How does a small protein grip a surface where charged and oily side chains lie side by side? Covering the oily ones releases water and favors binding, but burying a charge is costly unless it finds a partner. This site on aspartate 1-decarboxylase from the Patescibacteria group poses that problem to a 78-residue minibinder, which meets it with two helices.

Target sequence: MRLKRMLSGKLHRIRVTEAQVNYVGSVGIDEDFMDAAGIVMNQEVNIVNATNGERWITYAIPAPRGSKTMSLNGGGARKGVIGDILIVMVYDWTDESTIPRVVFFGEGNKVLKIGTTEVHGTIHPDLQES

Starting binder: HNKSLSAGELREALRRRIERRARQYRRALRSIRVFIKSAKEKGGEDSPETIEIARESYEELMREFEAFLREAERLLRQ

Here is the predicted structure of the unmutated complex.
Amino acid sequence: MRLKRMLSGKLHRIRVTEAQVNYVGSVGIDEDFMDAAGIVMNQEVNIVNATNGERWITYAIPAPRGSKTMSLNGGGARKGVIGDILIVMVYDWTDESTIPRVVFFGEGNKVLKIGTTEVHGTIHPDLQES
Amino acid sequence: HNKSLSAGELREALRRRIERRARQYRRALRSIRVFIKSAKEKGGEDSPETIEIARESYEELMREFEAFLREAERLLRQ
Repeated sequence: MRLKRMLSGKLHRIRVTEAQVNYVGSVGIDEDFMDAAGIVMNQEVNIVNATNGERWITYAIPAPRGSKTMSLNGGGARKGVIGDILIVMVYDWTDESTIPRVVFFGEGNKVLKIGTTEVHGTIHPDLQES
Repeated sequence: HNKSLSAGELREALRRRIERRARQYRRALRSIRVFIKSAKEKGGEDSPETIEIARESYEELMREFEAFLREAERLLRQ
């Protein structure tokens, strides 16, 4: 049986709310958002900054529920600025396809949709009005 | 019917795959439910809209899960 790294959760277009170089290295994420995407404390996360093209790997720690926080801490604070749009991804090792939990964000990190399937060519919900 | 594996072995393998997929559906549904519960308890400024979006997402995923279970039963009957 062969295990593959399969997408299990994603925060799609979440906006940076803090960049704190003096905090311990990690990303701080509203724990409600973590729950919706199935991300647990200290889980490795893969991050793309869709605004500037930076990519890095770190771990997630919970921020207060309802805060809508997406904080770049320590070295990660050099990877973006407040307002930048990120894609945060987590993976499982598994021998079958996953049902990923994908949270779609709009302005102010308002949740626009929680889904499990992404279809090629689909435009992000907050951009579909244009 | 059977060419290289017994019908029992094939059915048991299918059953295990179905059970694993069902667990993935239940995990995804639980993630949404936990989110809804927390949003209700916090009561943020856009909480009612967020809760409704999450409820719609939950119902859609539940329908997908129910359809999966119906198809799984059909396959196990073959």

All structures and changes in binding here come from computation rather than experiment. Each step makes one or more swaps in the parent, the best binder so far.

## Step 1: Glu49→Tyr

Glu49, in the binder's second helix, forms a salt bridge with target Lys110. What's the binding verdict on a tyrosine here?

Unfavorable: predicted binding is weaker, and the parent stays. The variant cannot be placed reliably on the target, but losing the charge pair is a likely cause.

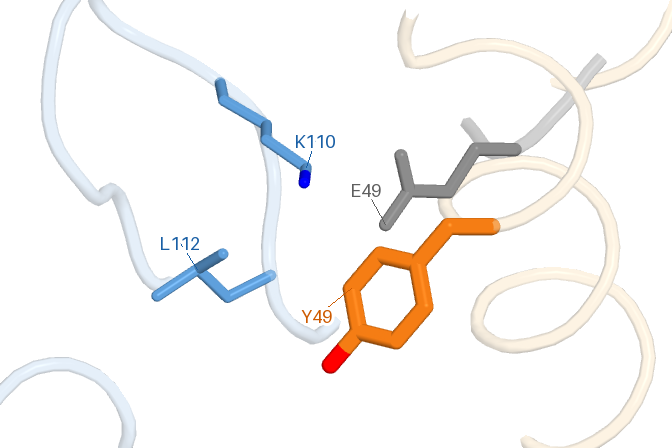
Glu49→Tyr, with the old side chain in gray, the new one in orange, and target Lys110 and Leu112 in blue. In every panel, a dashed line is a polar contact in that particular model; some don't hold up in repeat predictions, and the text doesn't count them.

## Step 2: Ser31→Leu

Ser31, in the binder's first helix, rests on target Ala36 and hydrogen-bonds to target Arg101 and the backbone of Asp35. Is leucine enhancing, neutral or detrimental?

Detrimental to predicted affinity, so serine stays. The new contacts are uncertain, but leucine's side chain makes no hydrogen bonds and may be too large.

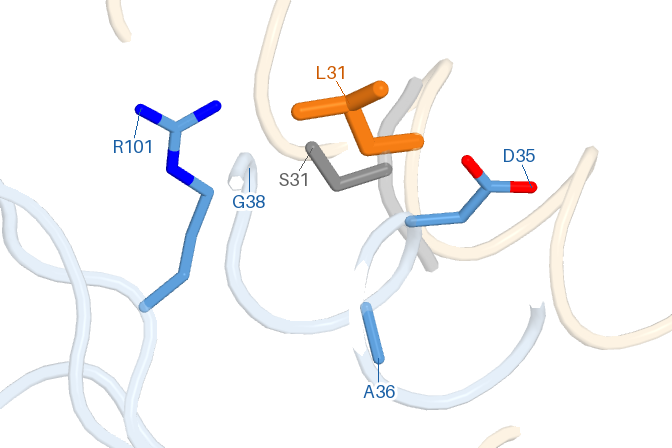
Ser31→Leu laid onto the parent's pose, near target Asp35, Ala36 and Arg101.

## Step 3: Val34→Ala/Ser38→Gly

Farther along the first helix, Val34 leans on target Asp35, and Ser38 hydrogen-bonds to target Asp32. Does trimming both make the binder less sticky?

No, it is predicted to be stickier, and it becomes the parent. Ala34 still meets target Asp35, Gly38 grazes target Asp32 and Arg65, and binder Arg27 now lies against target Arg101. Smaller residues may let the helix settle better, though neither swap can be credited alone.

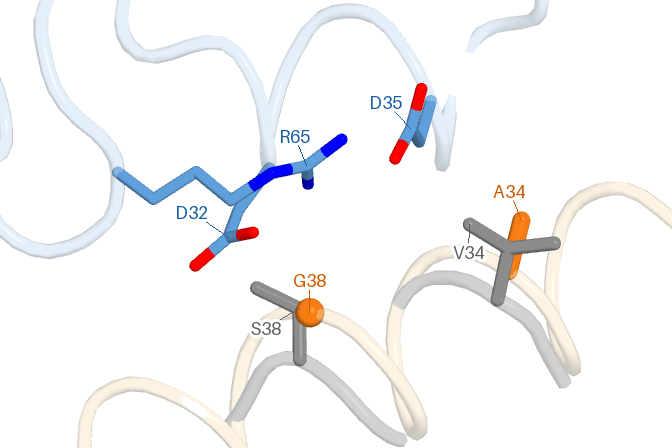
Val34→Ala/Ser38→Gly beside target Asp32, Asp35 and Arg65.

## Step 4: Asn2→Leu/Phe68→Tyr

Neither Asn2, near the binder's beginning, nor Phe68, in its second helix, keeps steady contact with the target. What's the verdict on changing both?

Indifferent: predicted binding hardly changes, and the parent stays. The new residues also remain outside the interface, which probably explains it.

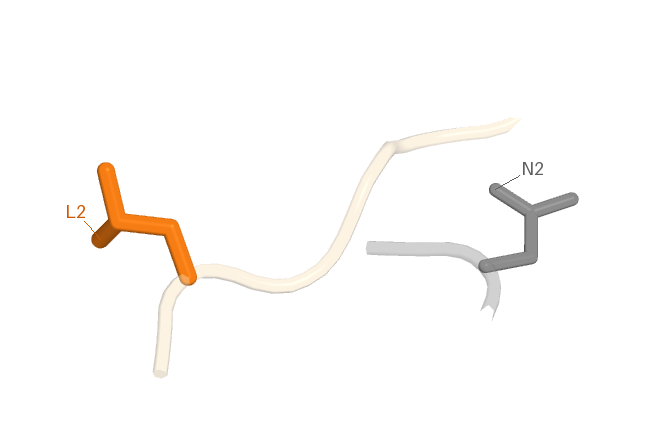
Asn2→Leu, with the parent laid onto the new pose and no target residue near enough to draw.

## Step 5: Ser31→Asn

In this parent, Ser31 touches and hydrogen-bonds to target Arg101. Would you expect asparagine, also polar, to help, hurt or do nothing?

It hurts predicted affinity badly and is dropped, with no dependable bound structure. Since oily leucine and polar asparagine both lose, size may matter more here than polarity.

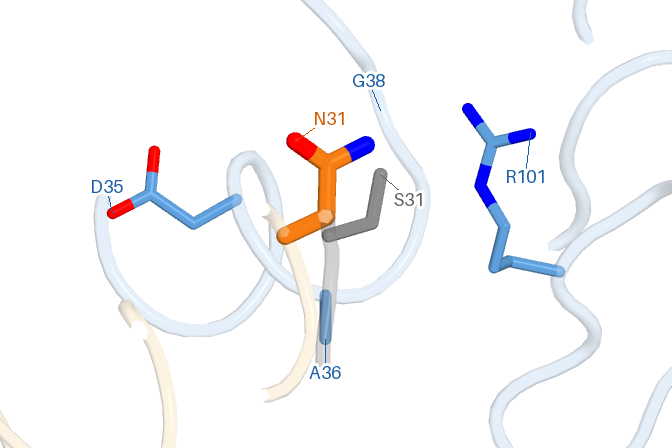
Ser31→Asn near target Asp35, Ala36 and Arg101.

## Step 6: Arg27→Asn/Ser31→Arg/Ala54→Val

Binder Arg27 forms a salt bridge with target Asp92 and, like Ser31, touches target Arg101. Ala54, in the second helix, brushes target Ile114. Do these swaps loosen the grip?

Yes, the predicted grip is far weaker, and the parent stays. The geometry is unclear, but a lost salt bridge, a bulky positive charge beside target Arg101 and crowding at binder position 54 could each contribute.

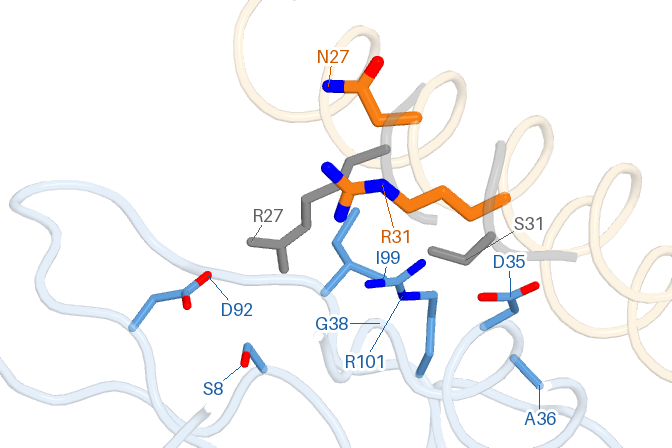
Arg27→Asn/Ser31→Arg among target Asp35, Asp92 and Arg101.

## Step 7: Ala28→Leu/Phe68→Tyr

Ala28, in the first helix, lightly touches target Ile99, Arg101 and Thr116, while binder Phe68 has no steady partner. How does binding fare with both enlarged?

Very unfavorably: predicted binding is much weaker, the placement is uncertain, and both swaps are discarded. Tyr68 is tolerated in step 4, so suspicion falls on leucine, which may not fit.

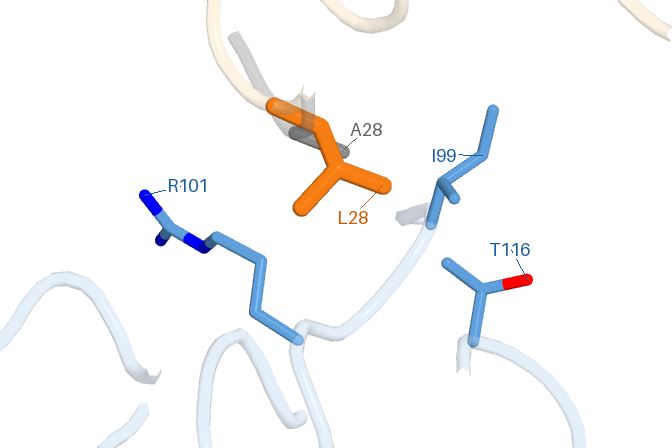
Ala28→Leu laid onto the parent's pose, near target Ile99, Arg101 and Thr116.

## Step 8: Ser31→Trp/Phe35→Leu/Leu61→Tyr

Binder Ser31 bonds to target Arg101, and binder Phe35 nestles among target Asp32, Ala36, Val111 and Ile114. Leu61, in the second helix, meets target Thr116. Is this trio enhancing, neutral or detrimental?

Strongly detrimental in the prediction, so the parent stays. Without a trustworthy structure, the blame cannot be divided. Tryptophan may overfill serine's space, and leucine may cover less of phenylalanine's patch.

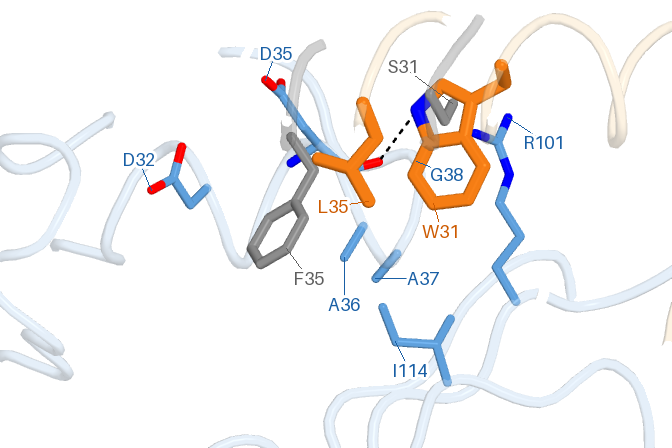
Ser31→Trp/Phe35→Leu with target Asp32, Ala36, Arg101 and Ile114.

## Step 9: Ala54→Met

Binder Ala54 only just reaches target Ile114. With a longer oily side chain here, does the binder become less sticky?

Yes, it is predicted to be much less sticky, and alanine stays. No clear binding arrangement emerges. Methionine probably lacks room, since a light contact need not mean there is a cavity to fill.

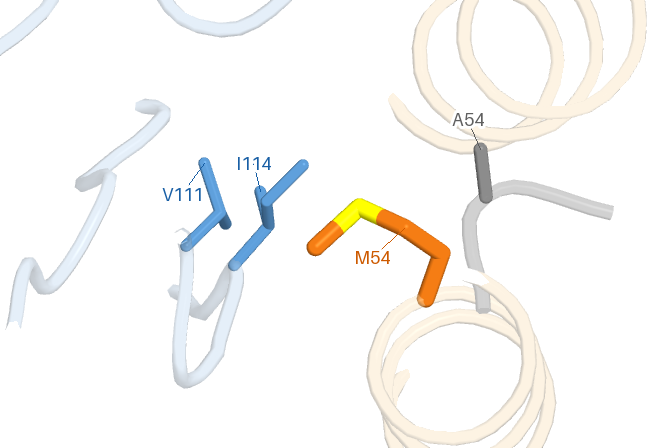
Ala54→Met beside target Val111 and Ile114.

## Step 10: Gly44→Lys/Phe68→Tyr

Gly44 lies in the loop between the binder's helices and, like Phe68, has no lasting target contact. What's the verdict on this pair?

Unfavorable: predicted binding falls steeply, and the pair is dropped. Contacts do not explain this, and the variant's position is uncertain. Glycine allows backbone angles that other residues resist, so lysine may disturb the turn.

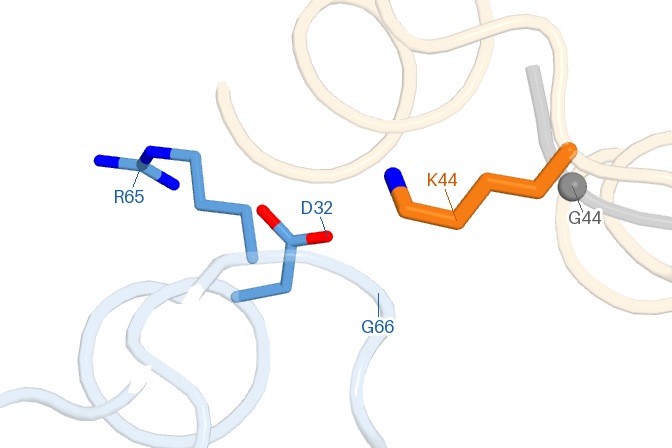
Gly44→Lys with target Asp32, Arg65 and Gly66.

## Step 11: Ser31→Asn/Ala34→Tyr/Phe35→Tyr

Along the first helix, Ser31 bonds to target Arg101, Ala34 touches target Asp35, and Phe35 covers the patch around target Ala36 and Ile114. Does enlarging all three raise affinity, lower it or leave it alone?

It lowers predicted affinity greatly, leaving no reliable contacts to read, and the parent stays. Asn31 is damaging by itself in step 5, so the tyrosines cannot be judged separately.

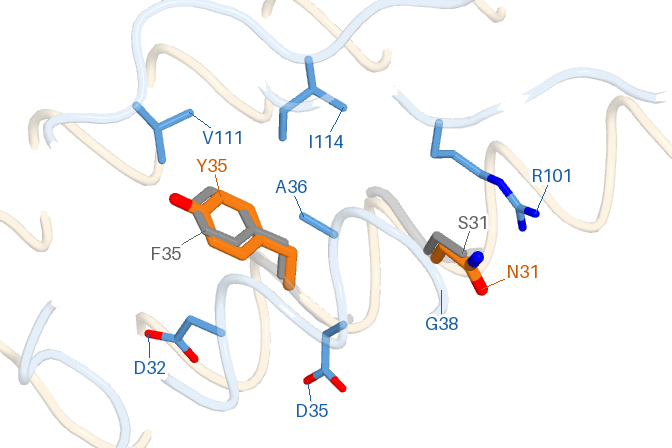
Ser31→Asn/Phe35→Tyr among target Asp32, Ala36, Arg101 and Ile114.

## Step 12: Leu61→Ile/Glu64→Lys

In the second helix, Leu61 presses against target Thr116, and Glu64 skims the same residue. Do a change of shape and a reversal of charge weaken the hold?

Yes, the predicted hold is far weaker, and neither swap is kept. The bound structure is uncertain. Isoleucine's branching near the backbone may spoil the fit, or lysine may upset the local charge balance.

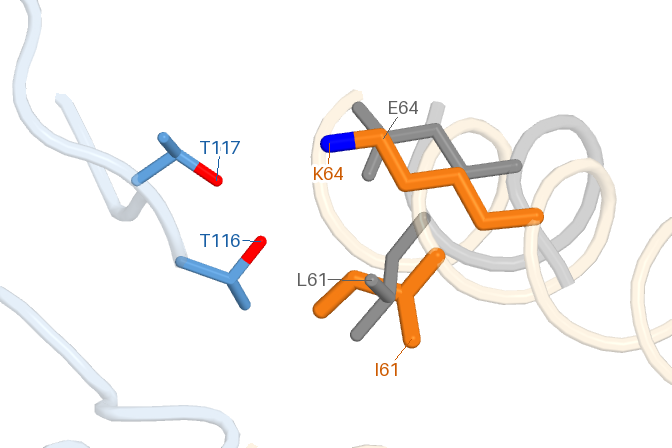
Leu61→Ile/Glu64→Lys beside target Thr116 and Thr117.

## Step 13: Lys42→Ala

Lys42, late in the first helix, lies against target Arg65. What's the binding verdict on cutting it back to alanine?

Favorable: predicted binding is stronger, and this becomes the parent. Ala42 still touches target Arg65, so the swap probably keeps useful contact while removing repulsion between two positive charges.

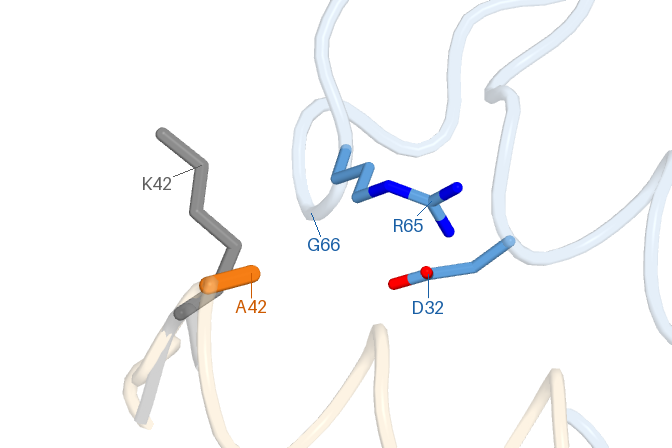
Lys42→Ala near target Asp32, Arg65 and Gly66.

## Step 14: Gly44→Lys/Phe68→Tyr

Binder Gly44 and Phe68 still lack steady target partners, but nearby Lys42 is gone. Is the pair from step 10 now enhancing, neutral or detrimental?

Again strongly detrimental to predicted binding, with no settled placement, and again discarded. The repeat fits a loop that needs glycine better than it fits repulsion between neighboring lysines.

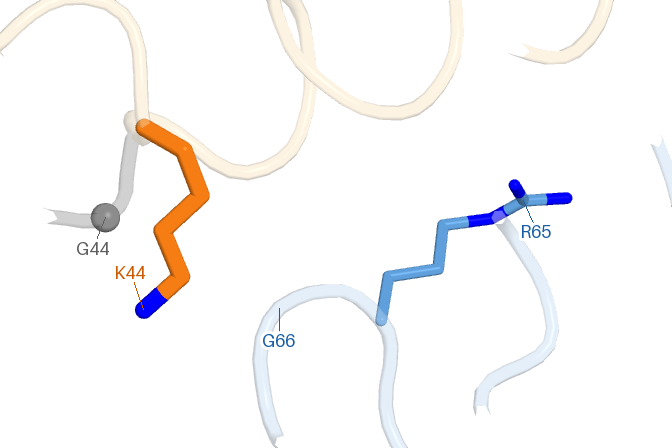
Gly44→Lys laid onto the parent's pose, with target Arg65 and Gly66.

## Step 15: Gly44→Lys/Ile53→Val/Glu71→Ala

Ile53, in the second helix, rests on target Leu112. Binder Gly44 and Glu71 make no steady target contact. Is this variant less sticky?

Yes, far less by prediction, so the parent stays. Its contacts cannot be assigned. Lys44 is the likeliest cause, being shared with two other large losses, though it is never tested alone.

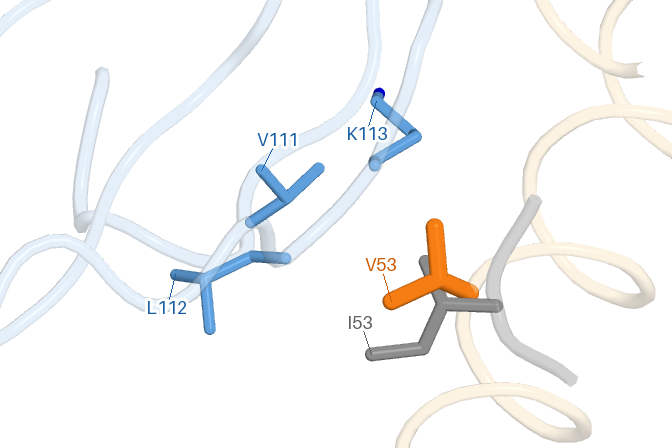
Ile53→Val beside target Val111, Leu112 and Lys113.

## Step 16: Gly38→His/Glu64→Pro

Binder Gly38 grazes target Asp32 and Arg65, and binder Glu64 brushes target Thr116. What verdict would you give these swaps, one in each helix?

Unfavorable: computed binding is much weaker, with no well-defined complex, and both are dropped. Histidine may crowd a close approach, while proline lacks the backbone hydrogen that a helix needs for bonding.

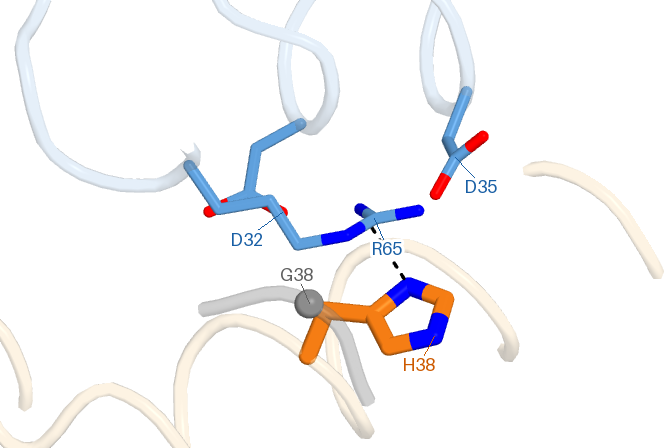
Gly38→His near target Asp32, Asp35 and Arg65.

## Step 17: Ala28→Leu/Ser31→Asn/Ile53→Val

Binder Ala28 now rests on target Arg101. Ser31 bonds to that arginine and touches target Ala36, while Ile53 meets target Leu112. How would you classify the combined effect?

Strongly detrimental to predicted affinity, so the parent stays. Leu28 shifts to target Ile99, Asn31 only skims target Asp35, Ala36 and Gly38, and Val53 meets target Leu112 and Lys113. Elsewhere, binder Arg21 gains a hydrogen bond to the backbone of target Ser97, but binder Gln24 loses target Ile99 and binder Ile32 loses target Ile114. Extra bulk at positions 28 and 31 seems to pry the first helix from its seat.

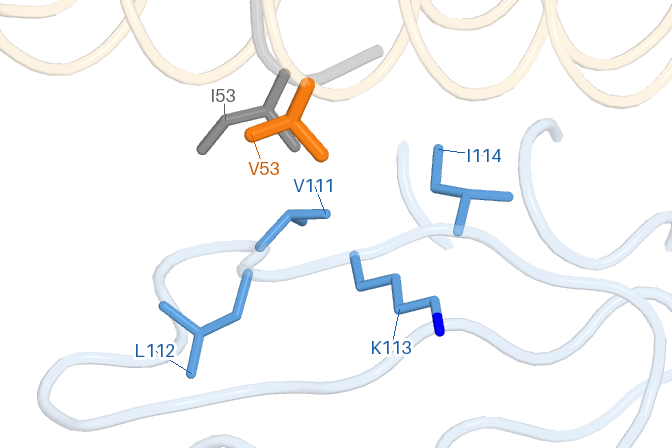
Ile53→Val with target Val111, Leu112, Lys113 and Ile114.

## Step 18: Asn2→Leu/Ala39→Val/Ile53→Val

Binder Asn2 has no steady partner, Ala39 in the first helix just reaches target Asp32, and Ile53 sits on target Leu112. Does the binder lose stickiness with these swaps?

No, it is predicted to gain, and all three are kept. Val39 makes fuller contact with target Asp32, Val53 touches both target Val111 and Leu112, and Leu2 stays free. The valines probably improve the fit, though their shares cannot be separated.

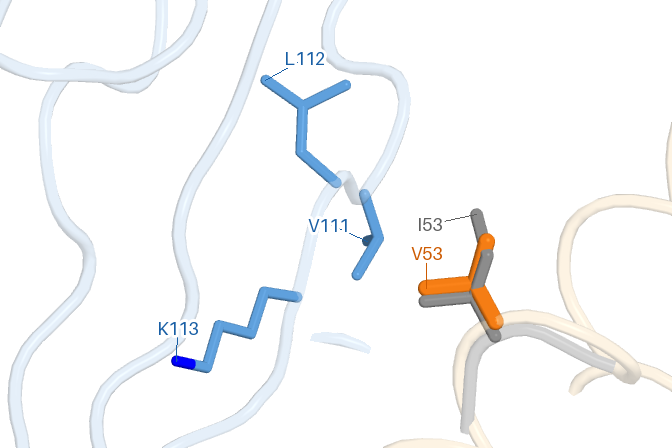
Ile53→Val near target Val111, Leu112 and Lys113.

## What this target wants

The best design comes from step 18 and carries Asn2→Leu/Val34→Ala/Ser38→Gly/Ala39→Val/Lys42→Ala/Ile53→Val. It is predicted to bind far better than the starting binder, and its interface is modelled with confidence.

Final binder: HLKSLSAGELREALRRRIERRARQYRRALRSIRAFIKGVKEAGGEDSPETIEVARESYEELMREFEAFLREAERLLRQ

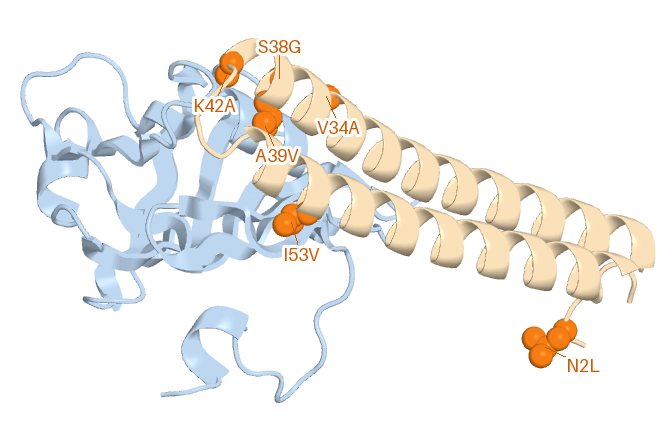
The final complex, with the target in pale blue, the binder in pale orange and side chains that differ from the start as orange spheres.

The predictions favor a closely fitted, largely oily center. Binder Phe35 spans target Asp32, Phe33, Ala36, Val111 and Ile114, supported by binder Ile32, Val39, Val53 and Leu61. Binder Arg21, Gln24 and Tyr25 gather around target Ile99, and the polar side chains of binder Gln24 and Ser57 hydrogen-bond to the target's backbone.

Around this center, they favor matched charges: binder Arg20, Arg27, Asp46 and Glu49 pair with target Glu96, Asp92, Lys68 and Lys110, respectively. Facing target Arg65, binder position 42 does better with neutral alanine than with lysine.

They also favor small residues where the helices approach the target, most clearly at binder positions 31 and 54, and probably at 28, 34 and 38. They argue against adding bulk there or giving up the charge of Glu49 and, less certainly, against replacing the loop's Gly44 or putting proline in a helix.